# Fitting a nanobody to a pyrophosphokinase

The target is 2-amino-4-hydroxy-6-hydroxymethyldihydropteridine pyrophosphokinase from Alphaproteobacteria: MSLIALGSNLPGPGGSPRETVTAALEALPAQGIRVVACSAWYRSAPVPPSDQPWFVNGVARVAGPPDLTPADLLARLHAVEAAFGRRRDGTRNAARTLDLDLLDVEGRVLREGAPLLPHPRLTERAFVLLPLADVAPDWRHPVTGRSVSALIADLGPLTGIERMAADGKAPAS

The binder is a nanobody (VHH), which starts as: QVQLQESGGGLVQAGGSLRLSCAASGNTSSINAMGWYRQAPGKEREFVAAIFRRGFTLYADSVKGRFTISRDNAKNTVYLQMNSLKPEDTAVYYCASLLGDYWGQGTQVTVSS

The site centers on a target helix carrying E19, A23, E26, A27 and A30, flanked by the P11–G15 loop and by F84 on another helix. The nanobody meets it with all three CDR loops and its framework residue F47. Numbering is sequential along each chain, with no antibody scheme applied.

All structures here are computed, so every binding effect is a prediction rather than a measurement. Each candidate is built on, and compared with, the best design so far, called the baseline.

## N32Y and L99N

The binder's N32, in CDR1, hydrogen-bonds to the target's E26, and both it and L99, in CDR3, rest against that glutamate. Is predicted binding enhanced by N32Y with L99N?

No, it is greatly diminished, and the model finds no reliable binding arrangement. Either the bulky tyrosine or the loss of leucine's nonpolar surface could be responsible.

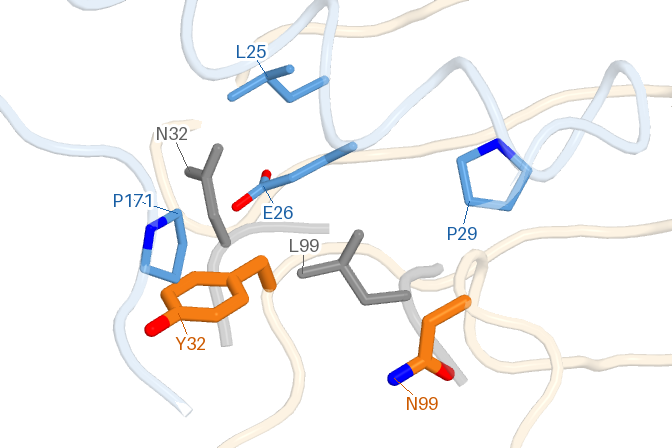
N32Y and L99N near the target's L25, E26, P29 and P171, with old side chains gray, new ones orange and target residues blue. The close-ups each come from a single predicted structure, whose polar contacts are dashed; some don't hold up in repeat predictions, and the text doesn't count them.

## N32S

N32S alone shortens the side chain that bonds to the target's E26 while keeping it polar. Does predicted binding go down?

Yes, steeply, and the nanobody cannot be placed with confidence. Serine may be too short to keep asparagine's bond and too small to offer much packing instead.

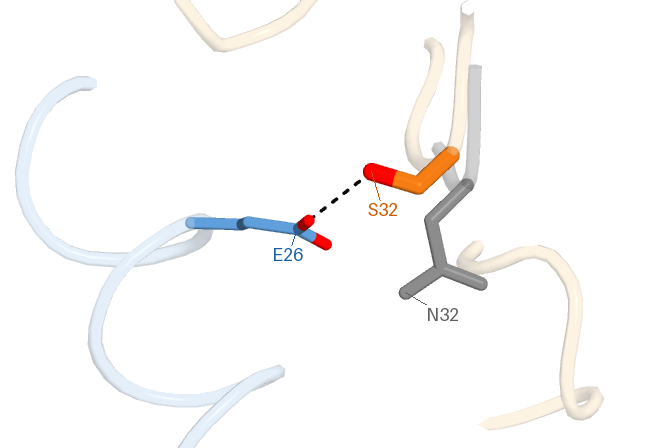
N32S beside the target's E26.

## N32K

N32K swaps the same hydrogen-bonding amide for a positive charge. Is modeled binding tighter or looser?

Much looser, again with no dependable pose. Lysine looks like a natural partner for the target's E26, but its long, flexible chain may not fit where asparagine sits.

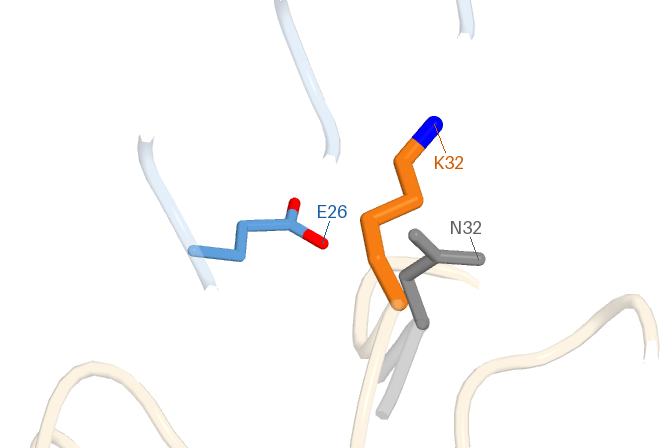
N32K beside the target's E26.

## R54H and L99N

The binder's R54, in CDR2, forms a salt bridge with the target's E19, while L99 lies against E26. Do R54H and L99N enhance predicted binding?

No, it is sharply diminished, and no convincing complex emerges. Histidine is shorter than arginine and mostly uncharged, but its effect cannot be separated from that of L99N.

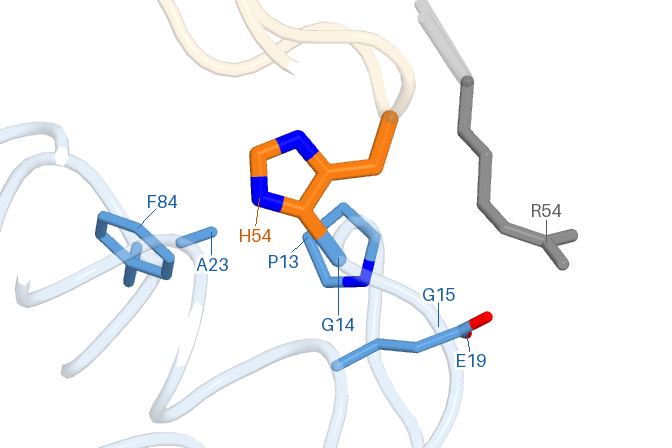
R54H with the target's P13, G14, G15, E19, A23 and F84.

## F56Y and L98N

The binder's F56, in CDR2, nestles against the target's P13 and F84, and L98, in CDR3, touches E26. Does predicted binding fall with F56Y and L98N?

Yes, a long way, leaving the pose uncertain. Both substitutions put polar groups on nonpolar side chains, and either might be costly to bury.

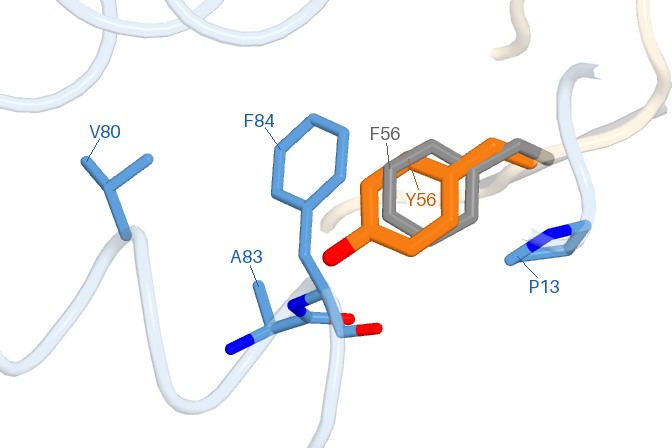
F56Y laid onto the earlier design's pose, with the target's P13, V80, A83 and F84.

## L98I

L98I keeps the size of the leucine against the target's E26 but moves its branch next to the backbone. Tighter or looser in the model?

Far looser, with no trustworthy placement. Since the chemistry hardly changes, the position is probably sensitive to shape.

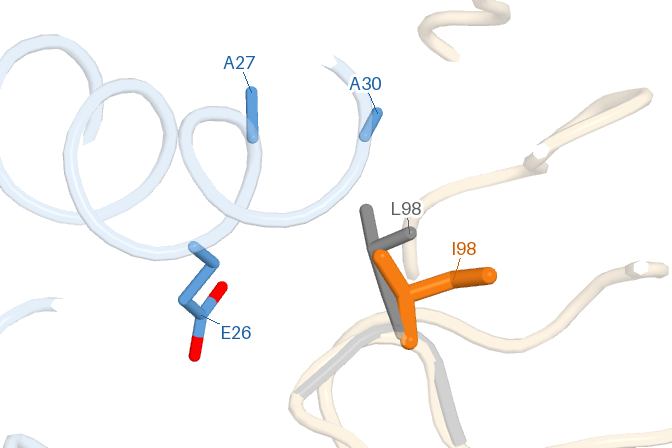
L98I laid onto the earlier design's pose, with the target's E26, A27 and A30.

## L98G

L98G removes the side chain that leans on the target's E26 altogether. Is predicted binding enhanced?

Yes, it is, and this candidate becomes the baseline. G98 only grazes the target's E26 and P29, but other binder residues gain contacts: A33 with E26, R54 with G15, and L99 with L25. Leucine may have been holding the surfaces apart, or glycine's flexibility may let CDR3 settle closer.

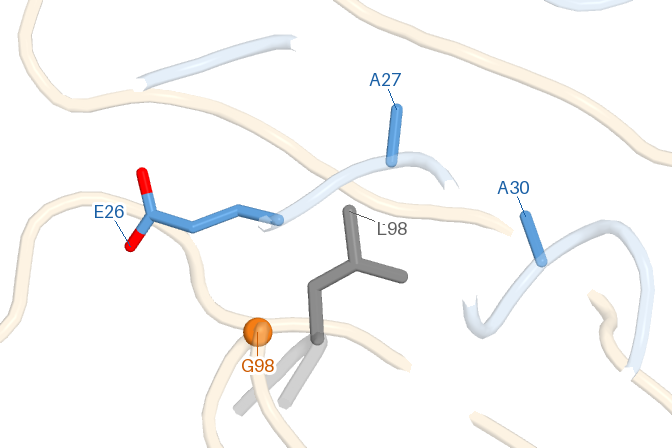
L98G with the target's E26, A27 and A30.

## A33S

The binder's A33, in CDR1, now touches the target's E26 and hydrogen-bonds to it through the backbone. Does A33S lower predicted binding?

No, it goes up instead, and A33S joins L98G in the baseline. Serine keeps the backbone bond and adds a side-chain hydrogen bond to E26. The gain likely comes from giving the carboxylate another donor with very little added bulk.

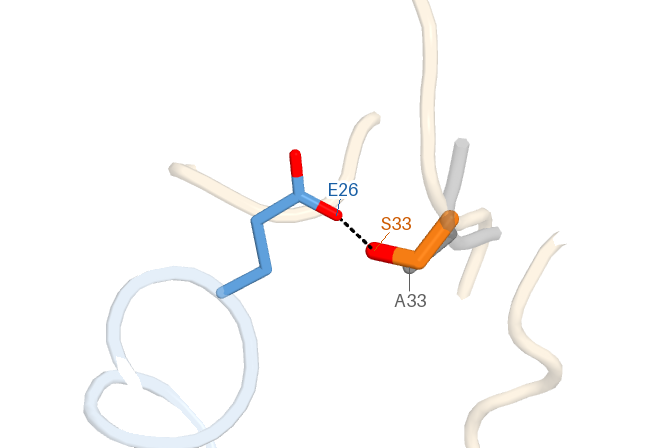
A33S beside the target's E26.

## R54G

R54G strips away the arginine paired with the target's E19. Tighter or looser predicted binding?

Much looser. G54 makes no lasting contact with the target. Losing both the charge and the long side chain probably leaves this edge of the interface unsupported.

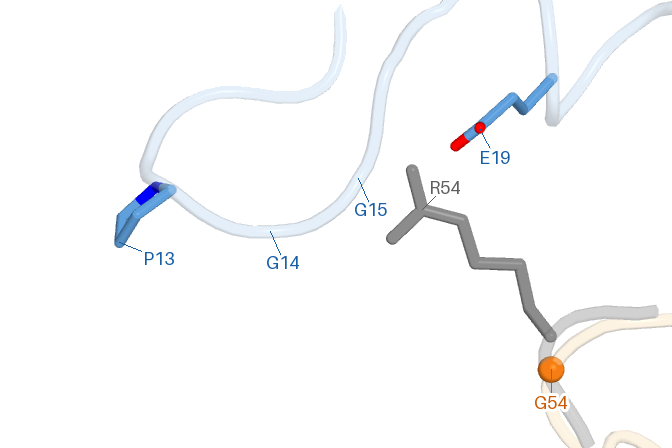
R54G with the target's P13, G14, G15 and E19.

## R54K and G98I

The binder's R54 bridges to the target's E19, while G98 brushes E26 and P29. Is predicted binding enhanced by R54K with G98I?

No, it is greatly diminished, and the model settles on no clear pose. Lysine keeps the charge, though not arginine's flat, multi-donor tip. Isoleucine at 98 has already fared badly alone, so this says little about lysine.

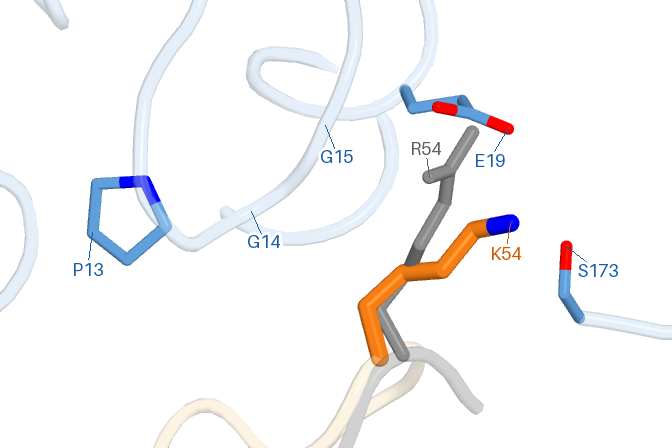
R54K with the target's P13, G14, G15, E19 and S173.

## F56W

In this baseline, the binder's F56 sits against the target's P13, A83 and F84. Does predicted binding go down with the larger ring of F56W?

Yes, it goes down. Tryptophan keeps those neighbors and also reaches the target's A27, so the contacts alone do not explain the loss. The ring may be too large to sit comfortably.

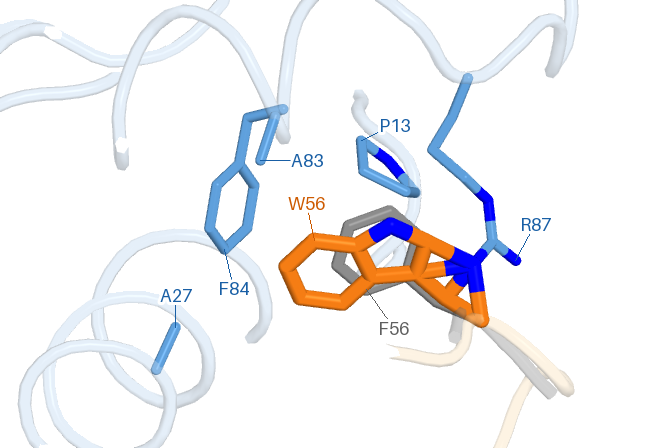
F56W with the target's P13, A27, A83, F84 and R87.

## R54Y

R54Y trades the salt bridge to the target's E19 for a neutral aromatic side chain. Is modeled binding tighter or looser?

Looser, though the drop is smaller than with glycine. Y54 lies along the target's G14, G15 and E19, and hydrogen-bonds to E19. These contacts seem to replace only part of what arginine offers.

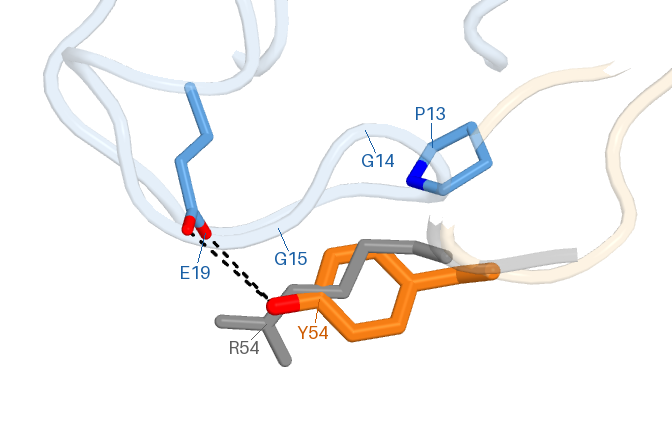
R54Y with the target's P13, G14, G15 and E19.

## R53I

The binder's R53, also in CDR2, forms its own salt bridge with the target's E19. Does R53I enhance predicted binding?

No, it is diminished. I53 finds no consistent partner on the target, so the charge pair is apparently lost with nothing in return.

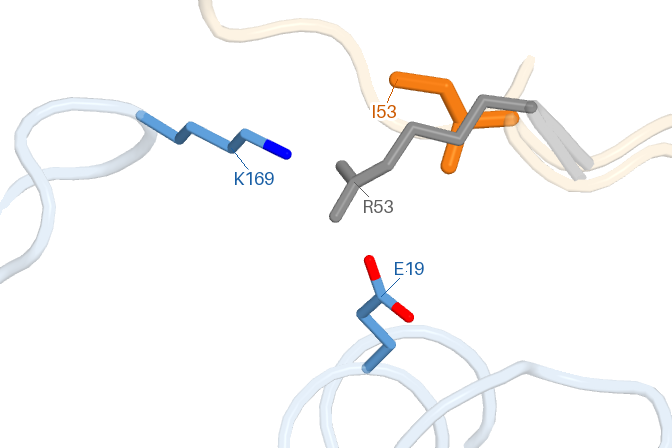
R53I with the target's E19 and K169.

## N32I and F56L

The binder's N32 still bonds to and rests on the target's E26, and F56 touches P13, A83 and F84. Does predicted binding drop with N32I and F56L together?

No, it rises greatly, and both substitutions enter the baseline. I32 leaves E26 and lies against the target's E19, T22 and A23, while L56 keeps P13 and F84. The binder's F47 gains the target's P29, and R53 hydrogen-bonds to the backbone of G14. R54 gives up its E19 salt bridge and forms a backbone-to-backbone hydrogen bond with P13.

Isoleucine may supply compact nonpolar packing that serine, lysine and tyrosine could not, and the smaller leucine may let CDR2 approach the target's loop. Neither is tested alone, so the credit belongs to the pair.

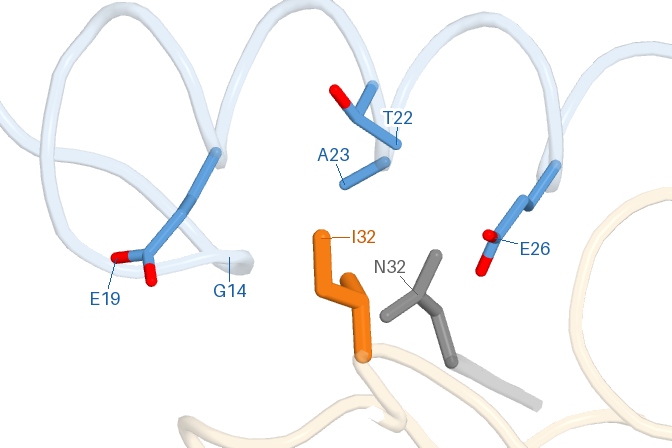
N32I with the target's G14, E19, T22, A23 and E26.

## G98S

The binder's G98 makes only glancing contact with the target's E26, and G98S gives it a small polar side chain. Tighter or looser in the model?

Looser. S98 still just skims E26, and the binder's L99 loses touch with the target's V35. Even a small side chain here seems to shift CDR3.

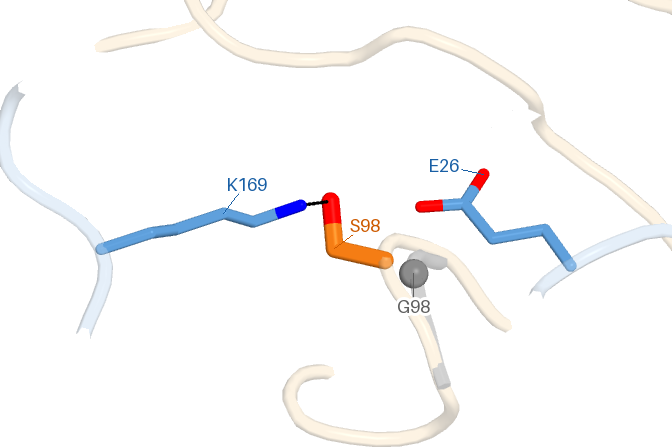
G98S with the target's E26 and K169.

## G98F

G98F puts an aromatic ring where glycine scarcely meets the target's E26. Is predicted binding enhanced?

No, it is severely diminished, with no credible pose. This fits the idea that position 98 needs either empty space or glycine's backbone freedom.

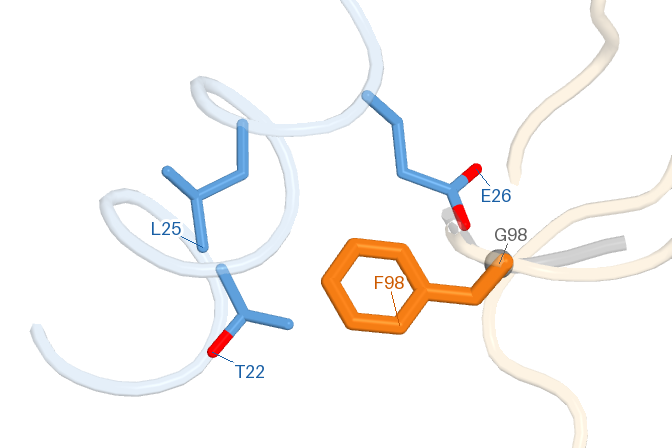
G98F with the target's T22, L25 and E26.

## F52Y and L56W

The binder's F52, in CDR2, covers the target's A23, E26 and A27, while L56 contacts P13 and F84. Does predicted binding go down with F52Y and L56W?

Yes, drastically, and the binding arrangement becomes uncertain. Tryptophan at 56 was unfavorable before, and tyrosine's hydroxyl may crowd the helix, but their shares of the loss are unknown.

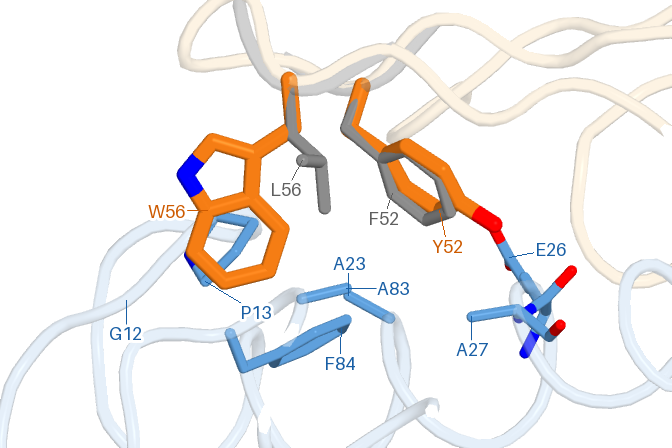
F52Y and L56W laid onto the earlier design's pose, with the target's G12, P13, A23, E26, A27, A83 and F84.

## The resulting design

The best design overall carries N32I, A33S, F56L and L98G: QVQLQESGGGLVQAGGSLRLSCAASGNTSSIISMGWYRQAPGKEREFVAAIFRRGLTLYADSVKGRFTISRDNAKNTVYLQMNSLKPEDTAVYYCASGLGDYWGQGTQVTVSS

Its predicted binding is far better than that of the start, and its interface is modeled with confidence.

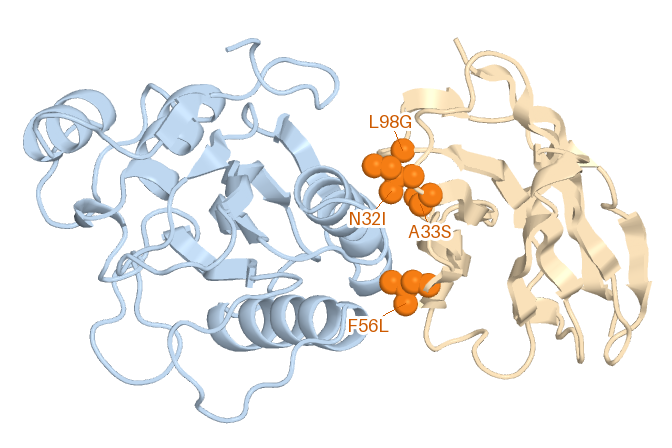
The whole final complex, with the target pale blue, the binder pale orange and side chains that differ from the start as orange spheres.

## What this target wants

The predictions favor nonpolar packing along the target's helix, with polar partners for its glutamates. E26 is best served by a small donor at binder position 33, where serine bonds through both backbone and side chain. E19 favors arginine at 53. Arginine also beats glycine and tyrosine at 54, although in the final model it engages the target's P13 and G15 instead of E19.

The preferred nonpolar pair is isoleucine at 32, against the target's E19, T22 and A23, and leucine at 56, against P13 and F84. The binder's F52 and L58 cover the helix from A23 to A30, and framework residues Y37 and F47 meet P29, though none of these is varied alone. In CDR3, the models favor glycine at 98, which appears to let L99 reach the target's L25 and V35 as well as E26.

The predictions argue against every side chain tried at 98, tryptophan at 56, serine or lysine at 32, and removing either CDR2 arginine. On this surface, a well-fitted side chain tends to be favored over one that simply touches more.